Side-chain changes in a minibinder against a DUF924 protein

The target is a DUF924 domain-containing protein, and the sequence here may be just one domain of it. The site is mostly helical, with some loops, and mixes aromatic and charged side chains.

Target sequence: MTHPGQAPASLTPQDVVAFWRDAGPRQWFTKDAAFDERFRQHCGAAHMAAAARQLDAWLDEPDGALALMILLDQYPRNAYRGTAHMFATDPLALLFAERAIAAGHDLAVDPELRQFFYMPFEHAETVAAQNRAVALMEPLGADAVRWAVLHRDIIKRFGRFPHRNAALGRQTTQPEQEFLDTGGFSG

The binder has 68 residues in three helices. Starting sequence: MTREELREKMERATDRAFYHFDEIPNFKTNDARFPVLLEIAELALERKLSEDEKAMLREVLDAEAERR

All structures and effects described here are computed rather than measured, so real binding may differ. Each design is made from the best one so far, called the template, and compared with it. Changes are always in the binder.

Once R16->F + Y19->P is introduced in helix 1, predicted binding becomes far weaker. In the template both residues lie against target F29, and Y19 also touches target M119 and hydrogen bonds to target Q74. The variant cannot be placed reliably. Proline removes the ring and probably disrupts the helix, though the two changes cannot be judged separately.

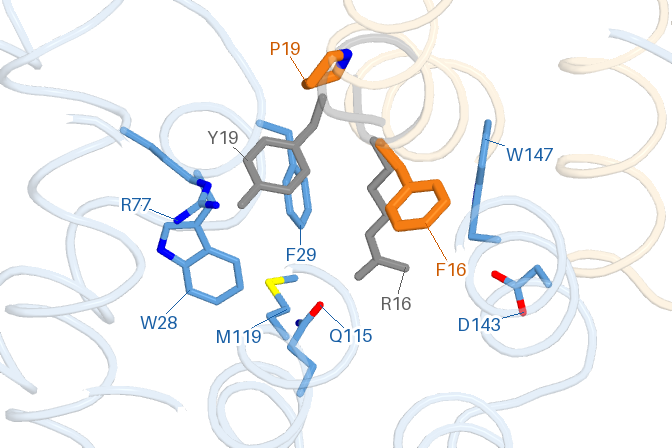
R16->F + Y19->P on the template's pose near target F29, Q115 and M119, with old side chains gray, new ones orange and target residues blue. Here and below, any dashes link polar atoms that lie close in one sampled model; the text follows the consensus of the predictions, so the two can differ.

If the binder takes on R16->K alone, its engagement will likely be enhanced. Lysine keeps the positive charge and the contact with target F29, and adds a hydrogen bond to target Q115, which may explain the gain. Binder N26 also picks up target G184. This becomes the template.

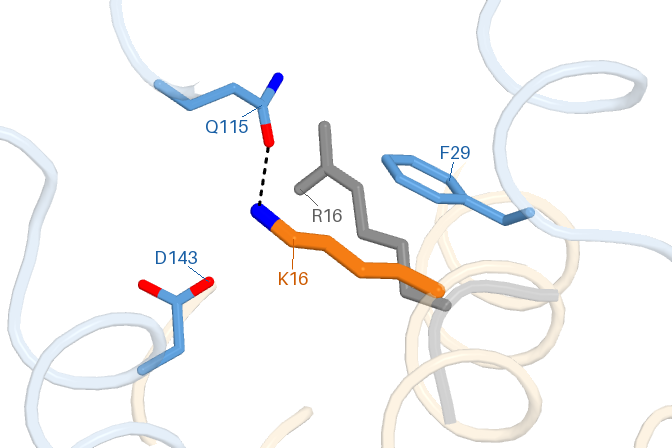
R16->K beside target F29, Q115 and D143.

The I40->P variant is judged far worse than the template in predicted binding. I40, in helix 2, rests on target D143, R146 and W147, and with proline no dependable complex emerges. Proline lacks the backbone NH that a helix needs, so it probably costs both structure and packing.

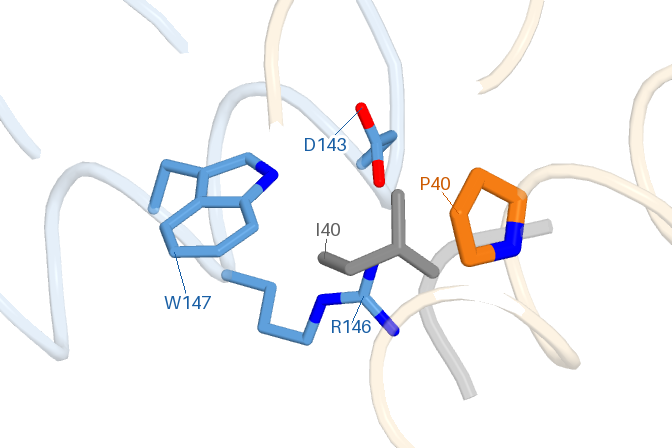
I40->P facing target D143, R146 and W147.

With D15->L in helix 1, the design becomes a tighter binder in the prediction. Aspartate lies against target R26 and forms a salt bridge with it, while leucine touches target P25, R26 and F29. The wider nonpolar contact seems to be worth more than the charge pair. The change is carried forward alongside K16.

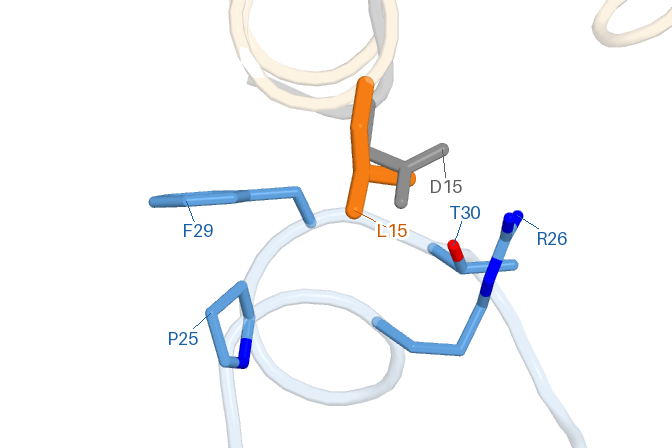
D15->L near target P25, R26, F29 and T30.

If helix 1 takes on H20->W + D22->Y, engagement will likely be impaired. Tryptophan meets the same target residues as histidine, W147 and H151, while tyrosine only grazes target K31, which aspartate lies against. Extra bulk at 20 or the loss of an acid beside that lysine could be responsible.

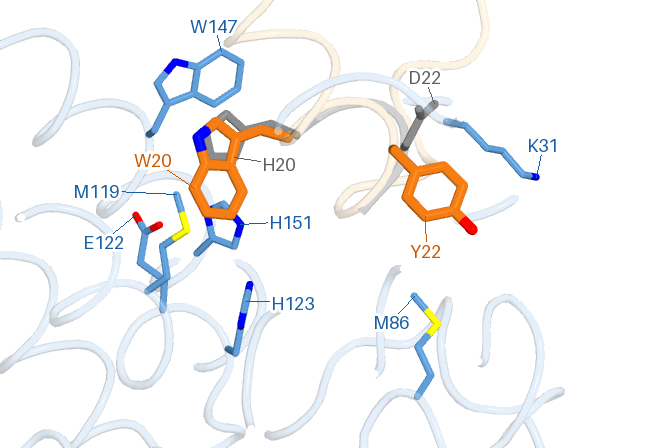
H20->W + D22->Y with target K31, W147 and H151.

Set against the template, L15->G is judged far worse in modelled binding. Glycine has no side chain to cover target P25, R26 and F29, and the binder's placement becomes uncertain. Its flexibility may also loosen helix 1.

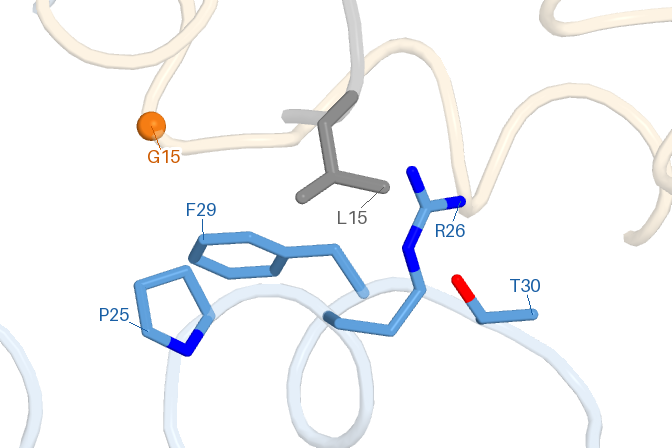
L15->G on the template's pose, by target P25, R26 and F29.

Once A17->I enters helix 1, the binder is predicted to be much weaker. Both residues touch target W147, and binder R12 even gains target P25, so the contacts do not explain the drop. Perhaps only a small side chain lets the helix sit properly against the tryptophan.

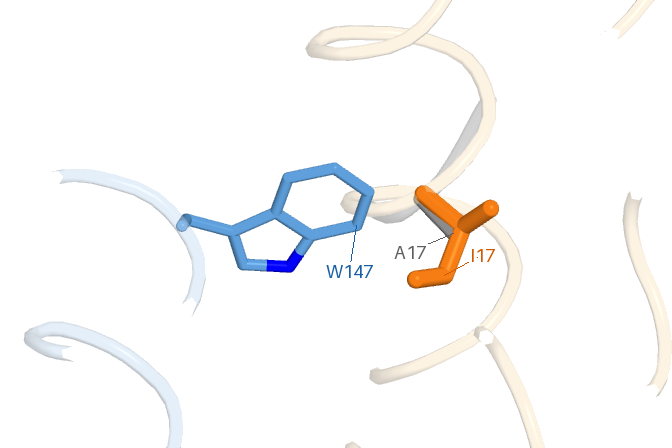
A17->I against target W147.

If the binder takes on L43->I in helix 2, its engagement will likely suffer. Either side chain touches target A142, D143 and R146, so the contacts offer no clear cause. Isoleucine branches nearer the backbone, which may suit the helix or this surface less well.

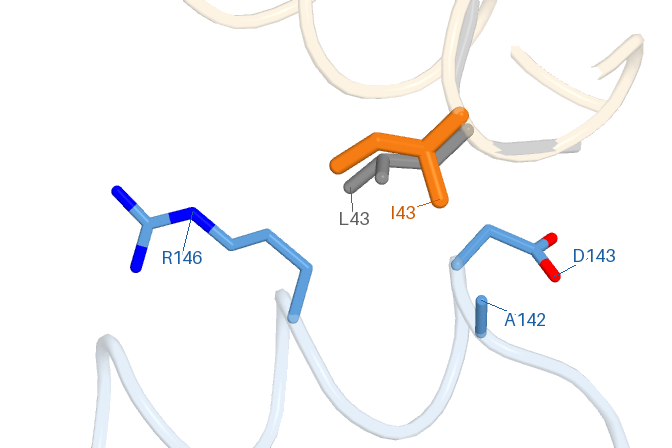
L43->I next to target A142, D143 and R146.

The F21->M variant comes out far below the template in computed binding. F21, in helix 1, sets its ring against target W147, and the methionine version finds no trustworthy pose. A flexible chain is probably a poor substitute for a flat aromatic face, even though both are hydrophobic.

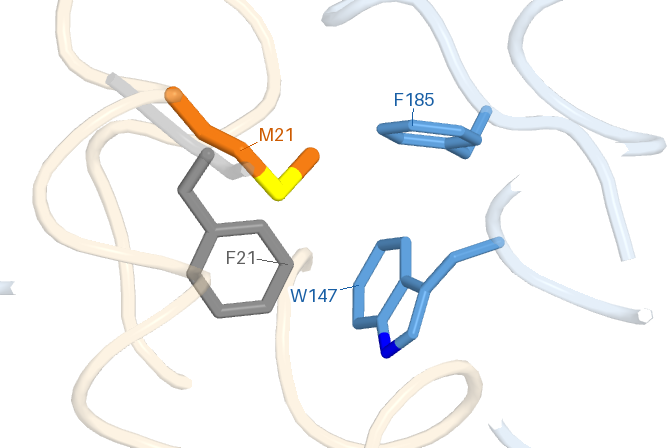
F21->M on the template's pose, with target W147 and F185.

Once N26->H + L43->F is introduced, expected binding becomes far weaker. In the loop after helix 1, asparagine only brushes target L180 and G183, whereas histidine lies against target F179, G183 and G184. Phenylalanine at 43, however, keeps target A142 but loses D143 and R146, and binder A44 also loses target D143. That points to a poor fit at helix 2, though neither change is tested alone.

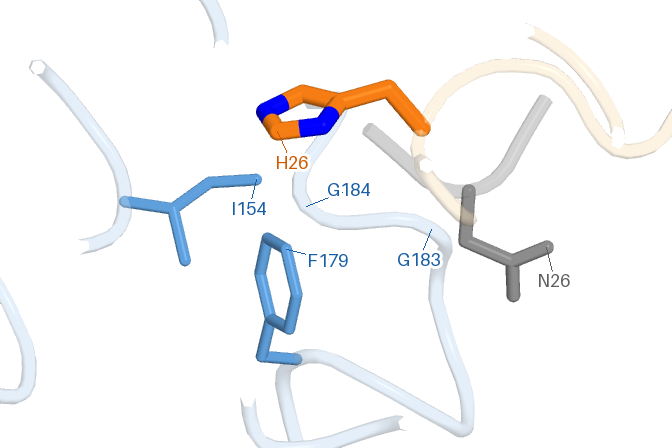
N26->H near target F179, G183 and G184, with the old binder laid onto the new pose.

If that binder loop takes on P25->M + F27->Y, engagement will likely be severely impaired. In the template, binder P25 skims target H163, G183 and G184, and binder F27 rests on target G183 and F185. The variant has no reliable placement. The added hydroxyl may be hard to accommodate, but the methionine could equally be at fault.

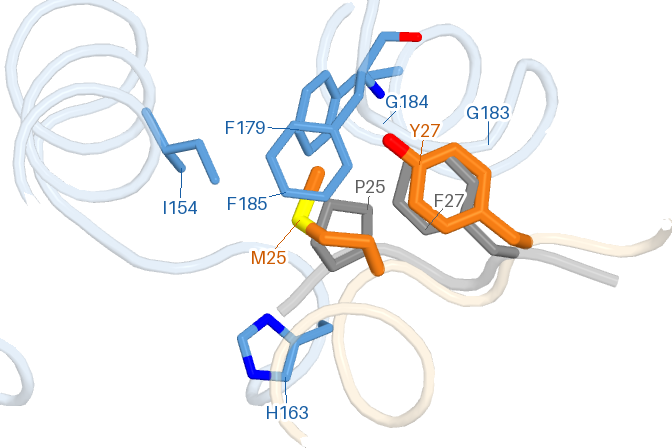
P25->M + F27->Y on the template's pose, near target H163, G183 and F185.

Compared with the template, E39->S is judged far worse in predicted binding. E39, in helix 2, lies along target R146 and forms a salt bridge with it. Serine is neutral and probably too short to reach, and the resulting complex is too uncertain to interpret.

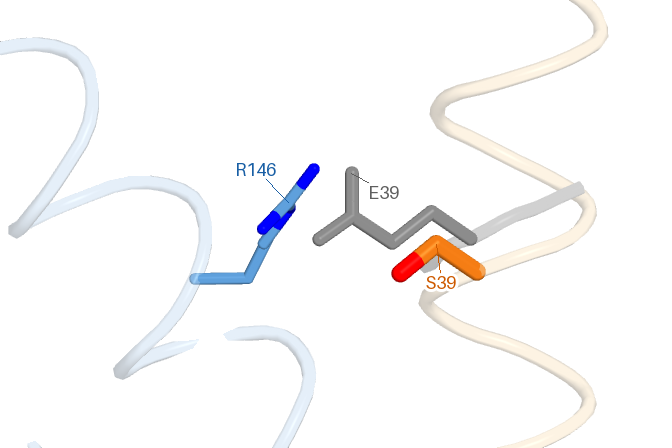
E39->S opposite target R146.

With A17->K, the binder becomes far weaker in the model. A long, charged side chain replaces the methyl group against target W147, and no convincing pose remains. Taken with the isoleucine result, this suggests that room is limited at 17.

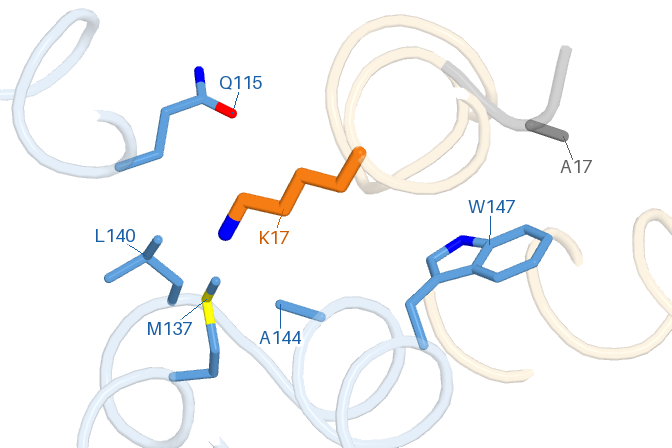
A17->K on the template's pose, among target Q115, L140, A144 and W147.

If the binder takes on R12->I + N26->A, its engagement will likely improve. Position 12, in helix 1, trades a salt bridge with target E112 for packing on target P25 and R26. Alanine in the loop settles against target G183, which asparagine hardly reaches. Nearby, binder E11 replaces binder E64 as the salt-bridge partner of target R26, binder L15 loses target P25 and F29, and binder D22 gains a backbone hydrogen bond with target H163. This design alone cannot divide the credit, and both changes join the template.

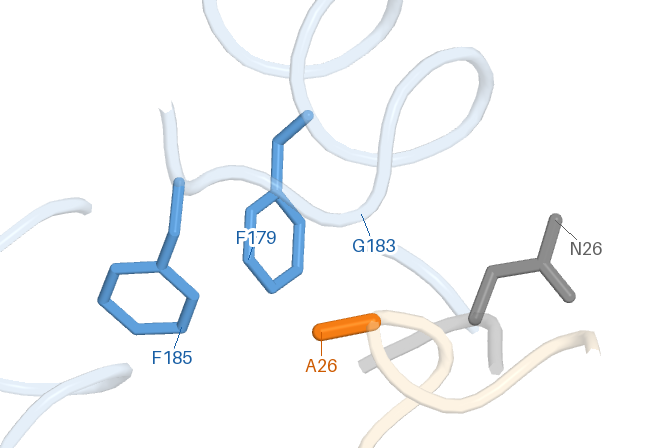
N26->A near target F179, G183 and F185, with the old binder laid onto the new pose.

The L15->A variant is judged far worse than this new template in modelled binding. Leucine now touches only target R26, yet shortening it leaves the binder without a credible pose. Alanine favors helices, so flexibility alone is unlikely to explain both this and the glycine result. The position seems to need enough side chain to lie against target R26, as leucine and aspartate do.

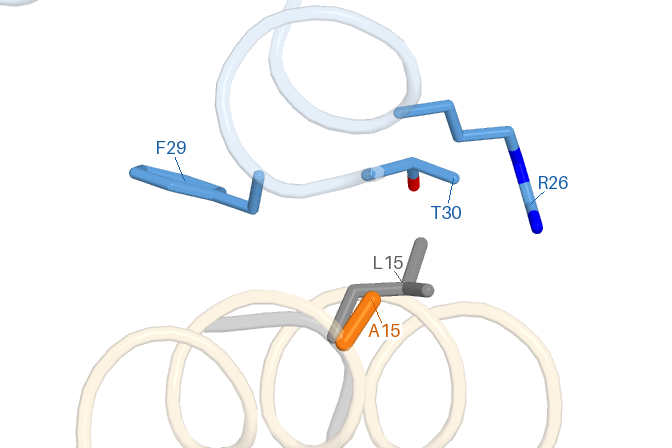
L15->A on the template's pose, by target R26, F29 and T30.

Once P25->G is introduced in the binder's loop, predicted binding becomes far tighter. In this template proline presses on target H163, F179 and L180, while glycine barely reaches the first two. The gains lie next door: binder E23 now packs against target R77 and H123, and binder I24 makes a backbone hydrogen bond with target H163, though it loses target W147 and L150. Glycine's backbone freedom plausibly lets the end of helix 1 seat better. The change is kept.

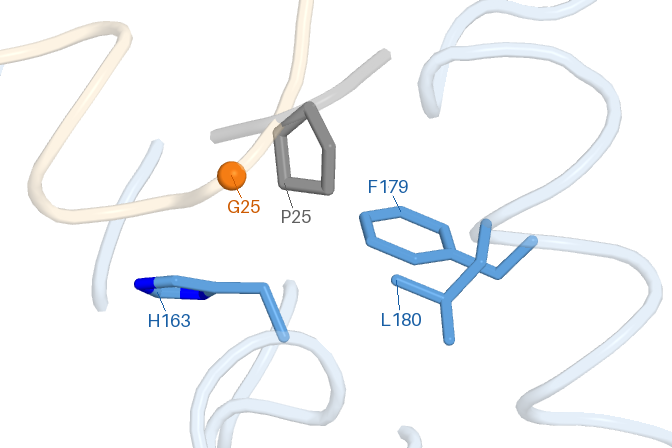
P25->G beside target H163, F179 and L180.

If the binder takes on L43->E, engagement will likely be impaired. Glutamate keeps target A142 and D143 and swaps packing on target R146 for a salt bridge. Meanwhile binder E39 stops packing on that arginine, and binder I24 loses its bond with target H163. The new acid may compete with E39 and sit uneasily beside target D143.

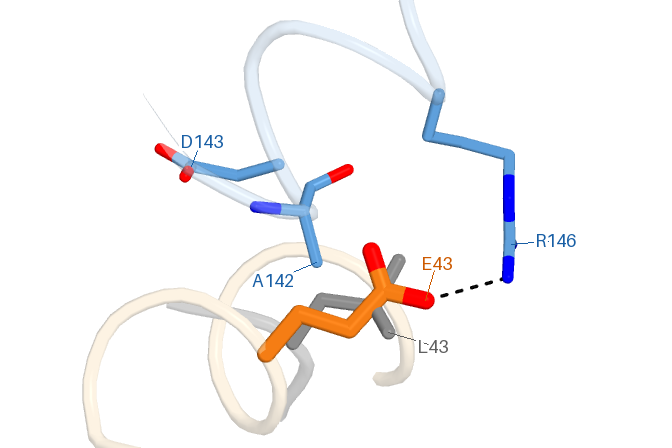
L43->E with target A142, D143 and R146.

The reversal I12->R is judged about equivalent to the template in predicted binding. Arginine gives up target P25 and R26 and restores the salt bridge with target E112, apparently an even trade. This hints that N26->A drove the earlier paired gain, although the loop has since changed. The template keeps I12.

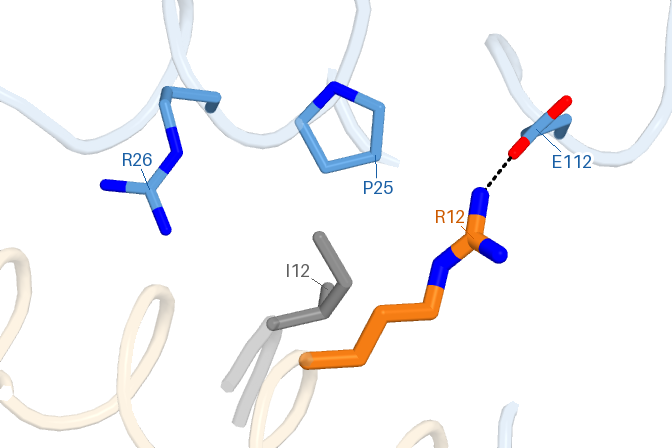
I12->R near target P25, R26 and E112.

The best design overall carries R12->I + D15->L + R16->K + P25->G + N26->A. It is predicted to bind far better than the start, with a confidently modelled interface.

Final sequence: MTREELREKMEIATLKAFYHFDEIGAFKTNDARFPVLLEIAELALERKLSEDEKAMLREVLDAEAERR

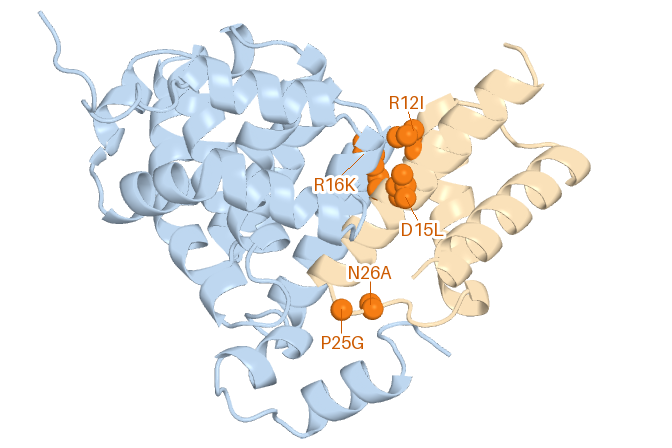
The final complex, with the target pale blue, the binder pale orange and side chains that differ from the start as orange spheres.

The predictions favor a binder that fits closely around target W147, with a small alanine at 17, an aromatic ring at 21 and a hydrophobic isoleucine at 40. Beside target R146, they favor glutamate at binder position 39 and leucine at 43, where neither isoleucine nor a second acid does as well. Near target R26 and F29, they prefer leucine at 15 and lysine at 16, while 12 accepts isoleucine or arginine.

In the model, binder Y19, H20, D22 and F27 also carry the interface, though they are changed only in pairs. So does binder E23, which is never changed and forms salt bridges with target R77 and R164. The binder's loop does best with small residues, glycine at 25 and probably alanine at 26. The predictions argue against proline within the contacting helices, extra bulk at 17, losing the ring at 21, and trimming the side chains at 15 or 39.